# Shaping a nanobody against a Microbacterium DUF3263 protein

The target is a DUF3263 domain-containing protein from Microbacterium sp. CSI-V, possibly just one domain of it. The site our nanobody addresses is mostly helical. Every structure and binding effect here is computed, not measured.

Target sequence: MAAIEVMSLLDFEEEWPRWSGRKDEAIRSRFGVSPARYFQVLHRAIEAPEAEAARPMLVRRLRRLRDAGDAEQRRRLA

Starting nanobody: QVQLQESGGGLVQAGGSLRLTCALSERIPSSSFLGWFRQPPGKEREFVASLFGGFGYKHYTDSVKGRFTISRDNAENTLYLQMNSLKTEDTAVYYCAAGSDPDSEDPEDWDYWGQGTQVTVSS

Here is the predicted structure of the unmutated complex.
Amino acid sequence: MAAIEVMSLLDFEEEWPRWSGRKDEAIRSRFGVSPARYFQVLHRAIEAPEAEAARPMLVRRLRRLRDAGDAEQRRRLA
Amino acid sequence: QVQLQESGGGLVQAGGSLRLTCALSERIPSSSFLGWFRQPPGKEREFVASLFGGFGYKHYTDSVKGRFTISRDNAENTLYLQMNSLKTEDTAVYYCAAGSDPDSEDPEDWDYWGQGTQVTVSS
């Protein structure tokens, strides 16, 4: 299984911002992993310093999406 | 230790709809998967749908795509399965589950399970 680069994940998320069956197929084609594995790797990748440095607004959006599944960690953005 | 409890099962006519609810006793980490499995009469438990906590990722087995929707209410610690256009083949005991293994269609890879709720679809 090939290593998945953080920047490649971010580029992919920019291309495919919505979750769908078509995104699942694209994940398998682009990265050679299951979508479940992809999202677990993405969950870690958005904590990488180089990710925030390169794509700060995307990374902040992804962190909010990750954290929305945890209502107790919701934060007001204003 | 999380506890899961399903509700909402019952008898429904083919073509009808049913919404299953799974109450979780405590919060599940955003790195965790929540899902639904089902066990048809005389068969092994099979994967239906899964949801990853933080990114809105949802995965469905082919036979339910377009008819079933998995969703989560993060504030209420509740998982849902909306089942539309039900078929007699959907008759099964439905289980909610939680796990952390990303290749999670295998029931053995899921760590926490509810007791099940019976769904019966009559023709």

Numbering runs sequentially along each chain, not by an antibody scheme. All mutations are in the nanobody, whose binding loops are CDR1, CDR2 and CDR3. Each variant is built from and compared with the incumbent, the best design so far, initially the starting nanobody.

## 1. F33V, Y57V, P102Y

If we make F33V, Y57V and P102Y, does binding suffer? Yes, predicted binding suffers. All three original residues touch target Ala36, with binder Tyr57 also reaching target Pro35 and Phe39. The variant has no reliable pose, so its contacts are unknown, and the incumbent stays.

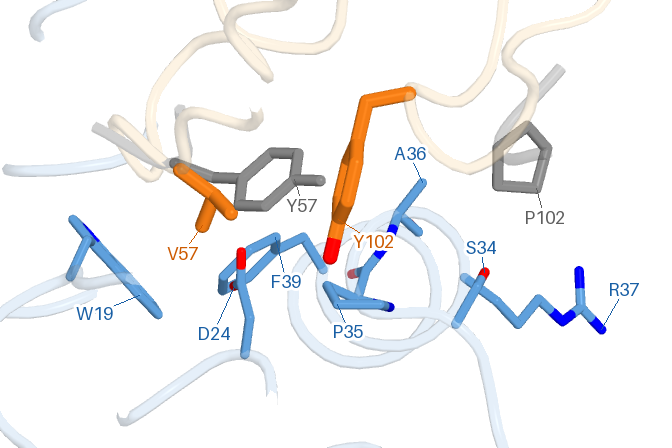
P102Y and Y57V are overlaid on the earlier pose near target Pro35, Ala36 and Arg37, with old side chains gray, new ones orange and target residues blue. Dashes in these pictures mark polar contacts in a single prediction; the description keeps to bonds found in a majority of the models.

## 2. F33I, G54D, F55Y, K58H

Do F33I, G54D, F55Y and K58H raise, lower or preserve binding? They lower it, in the prediction. Binder Phe55 nestles among target Leu42, His43, Ile46, Leu62 and Arg66. An added hydroxyl may suit that largely greasy patch poorly, but the variant cannot be placed confidently, and any of its mutations could be responsible.

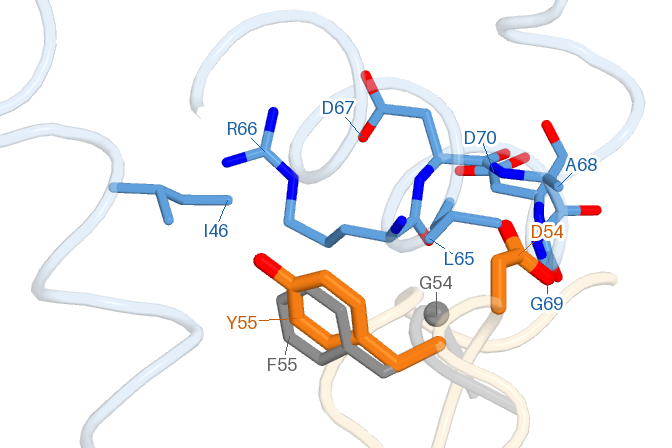
F55Y and G54D are overlaid near target Ile46, Leu65 and Arg66.

## 3. S31P, F55Y, G56F, Y57I

What do S31P, F55Y, G56F and Y57I mean for target engagement? Weaker engagement is expected. Two aromatic CDR2 contacts change together, while binder Gly56, which grazes target Trp19, gains a bulky ring. No dependable pose shows which matters.

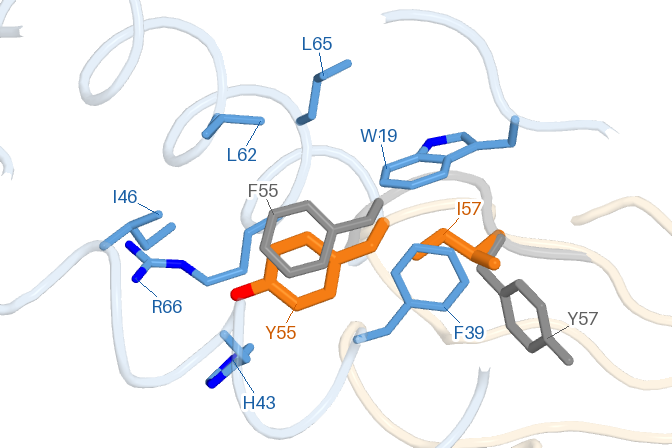
F55Y and Y57I are superimposed beside target Trp19, Phe39 and His43.

## 4. F55Y, G56H

Do F55Y and G56H strengthen or weaken the complex? They weaken the modelled complex and leave its geometry uncertain. The backbone of binder Phe55 hydrogen-bonds to target Trp19 in the incumbent. Replacing the flexible glycine next door might disturb that arrangement, though the tyrosine is equally suspect.

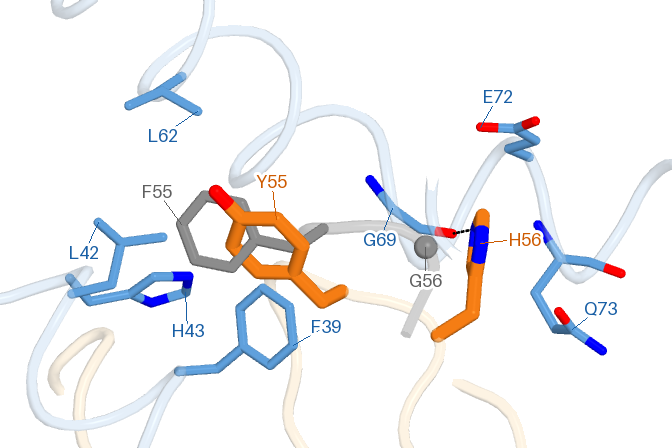
F55Y and G56H appear with target Phe39, Leu42 and His43.

## 5. R27I, G54S, F55Y, G56E

Would R27I, G54S, F55Y and G56E hurt binding? Yes, computed binding falls, with no clear pose. Binder Arg27 has no lasting contact, while the two glycines brush target Arg66 and Trp19. F55Y keeps appearing in setbacks, but always alongside a glycine replacement, so we cannot separate ring chemistry from loop shape.

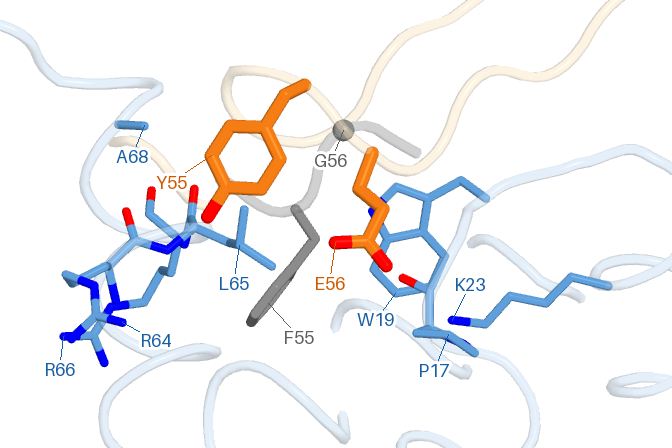
F55Y and G56E are overlaid near target Trp19, Leu65 and Arg66.

## 6. I28P, G54L

Does binding rise, fall or hold with I28P and G54L? It is predicted to fall. Binder Ile28 makes no stable contact, and binder Gly54 only skims target Arg66. Those contacts explain little and the new ones are uncertain; restricted loop flexibility is one possibility.

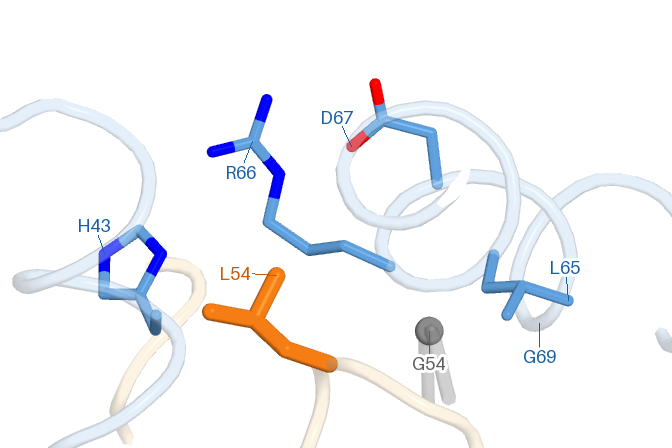
G54L appears with target His43, Leu65 and Arg66.

## 7. F55T, Y57V

How does engagement respond to F55T and Y57V? It probably weakens, the prediction says. Two broad rings give way to short, branched side chains. Without a trustworthy pose, we can only infer that these cover less of the surface around target Phe39 and Leu42.

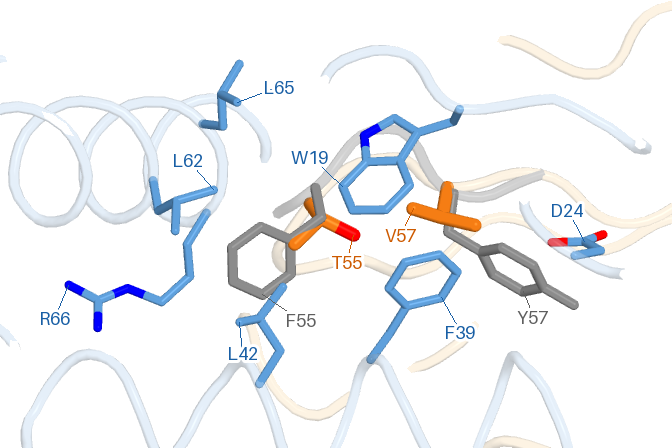
F55T and Y57V are superimposed beside target Phe39, Leu42 and Leu62.

## 8. G56A, Y57N

Is the complex stronger or weaker with G56A and Y57N? Weaker, as modelled, with no settled pose. Small, polar asparagine seems a poor substitute for a ring lying against target Pro35, Ala36 and Phe39, although losing the glycine may also contribute.

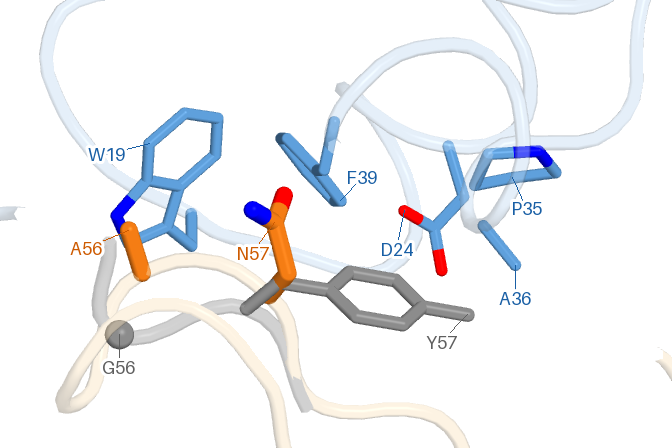
Y57N and G56A are overlaid near target Trp19, Pro35 and Phe39.

## 9. F52Q, F55V, Y57W, P102G

If we introduce F52Q, F55V, Y57W and P102G, is binding harmed? Yes, it is expected to suffer. Every replaced residue is a packing contact, including binder Phe52 against target Phe39, Gln40 and His43. With so much altered and no credible pose, we cannot assign blame.

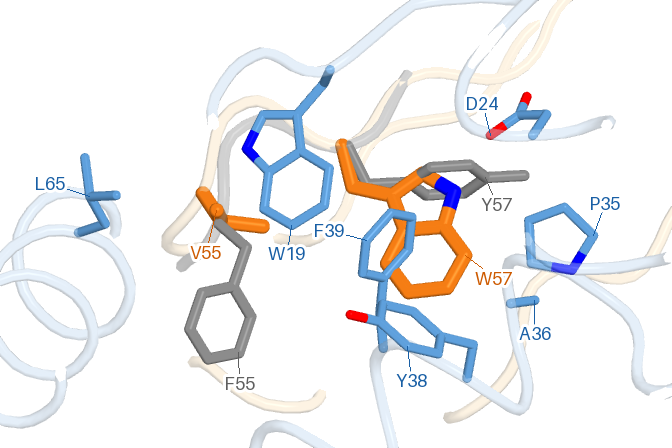
F55V and Y57W are superimposed near target Trp19, Phe39 and Leu65.

## 10. R27S, F52H

Do R27S and F52H increase, reduce or maintain binding? They reduce predicted binding. Of the original pair, only binder Phe52 steadily touches the target. Histidine keeps a ring but is smaller and more polar, perhaps a poorer partner for target Phe39. Its own placement is unresolved.

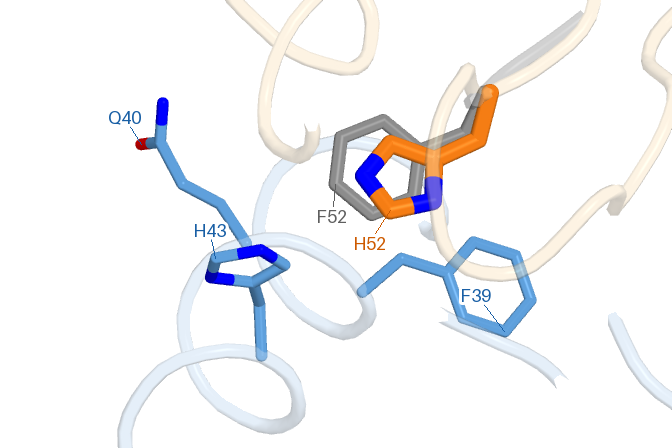
F52H is overlaid beside target Phe39, Gln40 and His43.

## 11. S30R

What follows for engagement from S30R alone? Expect weaker engagement. Binder Ser30 hydrogen-bonds to target His43, and here a single mutation isolates the position. No firm pose emerges, but arginine may be too long to reproduce that close polar contact.

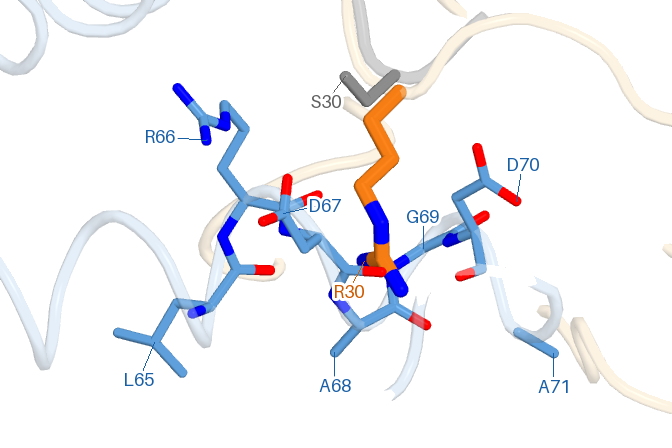
S30R is superimposed near target Arg66, Asp67 and Asp70.

## 12. S30H, F33L, G53S, P102L

Do S30H, F33L, G53S and P102L tighten or loosen the complex? They are predicted to loosen it. The serine bonded to target His43 is replaced again, along with two residues touching target Ala36. The variant's contacts are uncertain, so the serine is only a plausible cause.

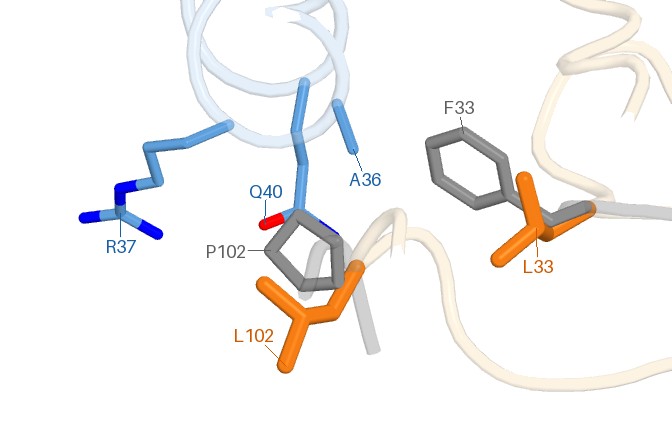
P102L and F33L are overlaid beside target Ala36, Arg37 and Gln40.

## 13. S31F, F33Y, Y57F, P102R

Would binding suffer under S31F, F33Y, Y57F and P102R? Yes, modelled binding declines. Binder Pro102 rests against target Arg37, so arginine there might meet charge repulsion, while binder Tyr57 loses its hydroxyl. There is no reliable pose to test either explanation.

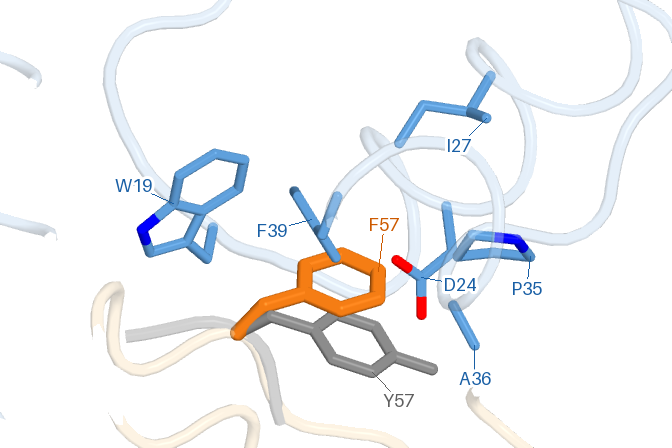
Y57F is superimposed near target Trp19, Asp24 and Phe39.

## 14. S30E

Does S30E raise, lower or preserve binding? It lowers computed binding, again without a convincing pose. Both charges now fare worse than the serine bonded to target His43, suggesting that a small, neutral side chain suits this spot. The starting nanobody remains the incumbent.

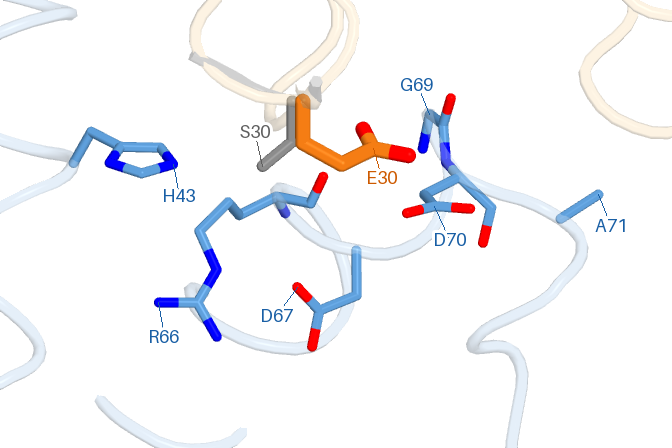
S30E is overlaid near target His43, Arg66 and Asp70.

## 15. S31N, F33I, G53V, K58T

What do you expect for engagement from S31N, F33I, G53V and K58T? Stronger engagement is predicted, and this variant becomes the incumbent. Binder Asn31 settles against target His43, which serine only grazed, plausibly thanks to its longer reach. Binder Val53 brushes target Arg66 and Asp70, binder Ile33 gives up the contact with target Ala36, and binder Thr58, like the lysine, has no steady partner.

The unmutated rings adjust too. Binder Tyr57 gains packing with target Trp19 and a hydrogen bond to target Asp24, while binder Phe55 trades target Ile46 and Leu62 for Leu65. No single mutation earns the credit; F33I also appears in the unsuccessful variant 2.

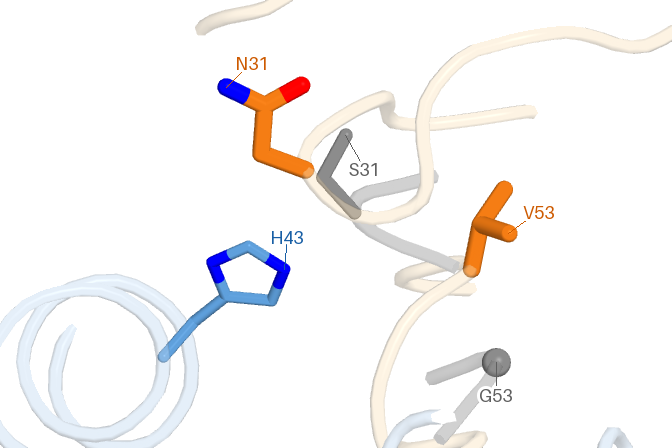
S31N and G53V appear with target His43.

## 16. S100A, P102V, S104V

Do S100A, P102V and S104V strengthen or weaken the complex? They strengthen the modelled complex, and all are kept. Where proline simply packed, binder Val102 makes backbone hydrogen bonds to target Arg37 and Gln40. Binder Val104 finds a nonpolar partner in target Ala36, whereas serine had no stable contact.

Binder Ala100 loses serine's backbone bond to target Gln40, and binder Asp103 loses its bond to target Ser34. In exchange, binder Asp101 gains a backbone bond to target Gln40 and a salt bridge with target Arg44, and binder Ile33 now meets that same glutamine. CDR3 seems to reseat as a unit, though removing proline is no guarantee: earlier variants lacking it fare worse.

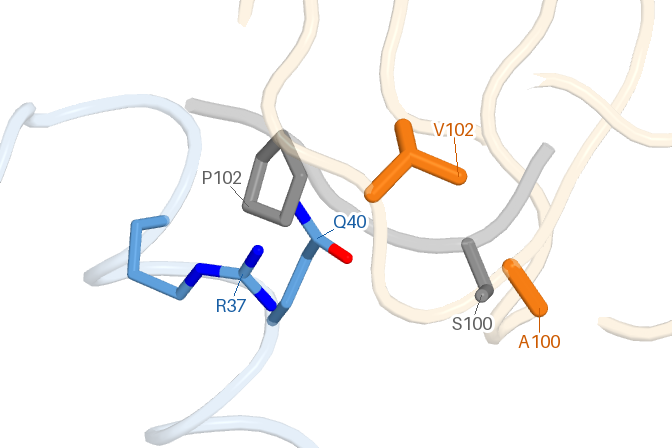
P102V and S100A appear beside target Arg37 and Gln40, with the old binder laid onto the new pose.

## 17. I28V

If we make I28V, does binding suffer? No, predicted binding actually improves, and the valine is carried forward. Neither side chain touches the target consistently, so the contacts do not explain the gain.

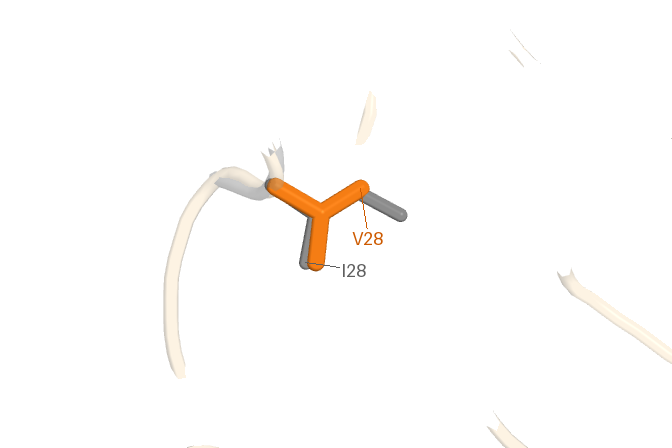
I28V is shown with no target residue close enough to draw.

## 18. P29S, S30Y, N31P, T58K

Does binding rise, fall or hold with P29S, S30Y, N31P and T58K? It falls sharply in the prediction, and the incumbent stays. Binder Ser30 and Asn31 both engage target His43, whereas binder Pro29 has no steady contact and binder Thr58 now just skims target Gln73 and Arg76. Replacing both histidine partners is a likely cause, though no dependable pose confirms it.

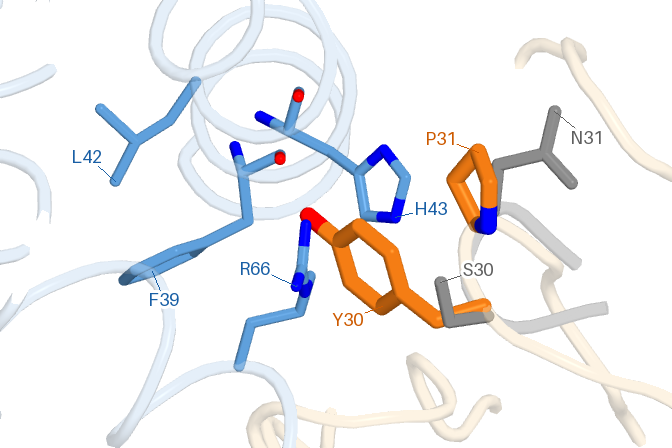
S30Y and N31P are overlaid near target Phe39, His43 and Arg66.

## 19. S32T, W110Y

What do S32T and W110Y do to engagement? They are expected to strengthen it, and both are retained. Neither position holds a steady target contact before or after, and a hydrogen bond between the backbones of binder Phe55 and target Arg66 disappears. The contacts leave this improvement unexplained.

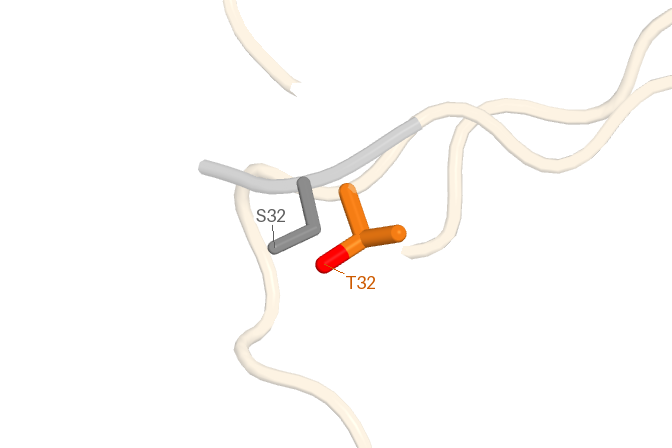
S32T is shown with no target residue near enough to include.

## What does this target want from a binder?

Variant 19 is the overall best, carrying I28V, S31N, S32T, F33I, G53V, K58T, S100A, P102V, S104V and W110Y. Its predicted binding is far better than the starting nanobody's, with moderate confidence in the interface.

Final nanobody: QVQLQESGGGLVQAGGSLRLTCALSERVPSNTILGWFRQPPGKEREFVASLFVGFGYTHYTDSVKGRFTISRDNAENTLYLQMNSLKTEDTAVYYCAAGADVDVEDPEDYDYWGQGTQVTVSS

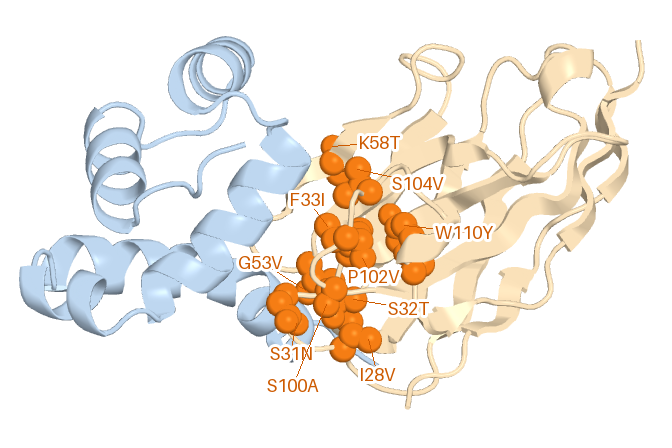
The whole final complex shows the target in pale blue, the binder in pale orange and the mutated side chains as orange spheres.

The predictions favor an aromatic core of binder Phe52, Phe55 and Tyr57 around target Phe39. Both phenylalanines also meet target His43, and the tyrosine hydrogen-bonds to target Asp24. In CDR1 they favor small, polar Ser30 and Asn31 beside target His43, with binder Ile33 against target Gln40. The binder's framework adds a hydrogen bond from Asn74 to target Asp70.

In CDR3, the favored arrangement has acidic Asp101 pairing with target Arg37 and Arg44, the backbone of binder residues 101 and 102 bonding to target Gln40, and nonpolar binder Val104 covering target Ala36.

The predictions argue most directly against long, charged side chains at binder position 30. They also discourage replacing the CDR2 aromatics or binder Gly54 and Gly56, or putting proline at binder position 31, although those warnings rest on mutations made in combination.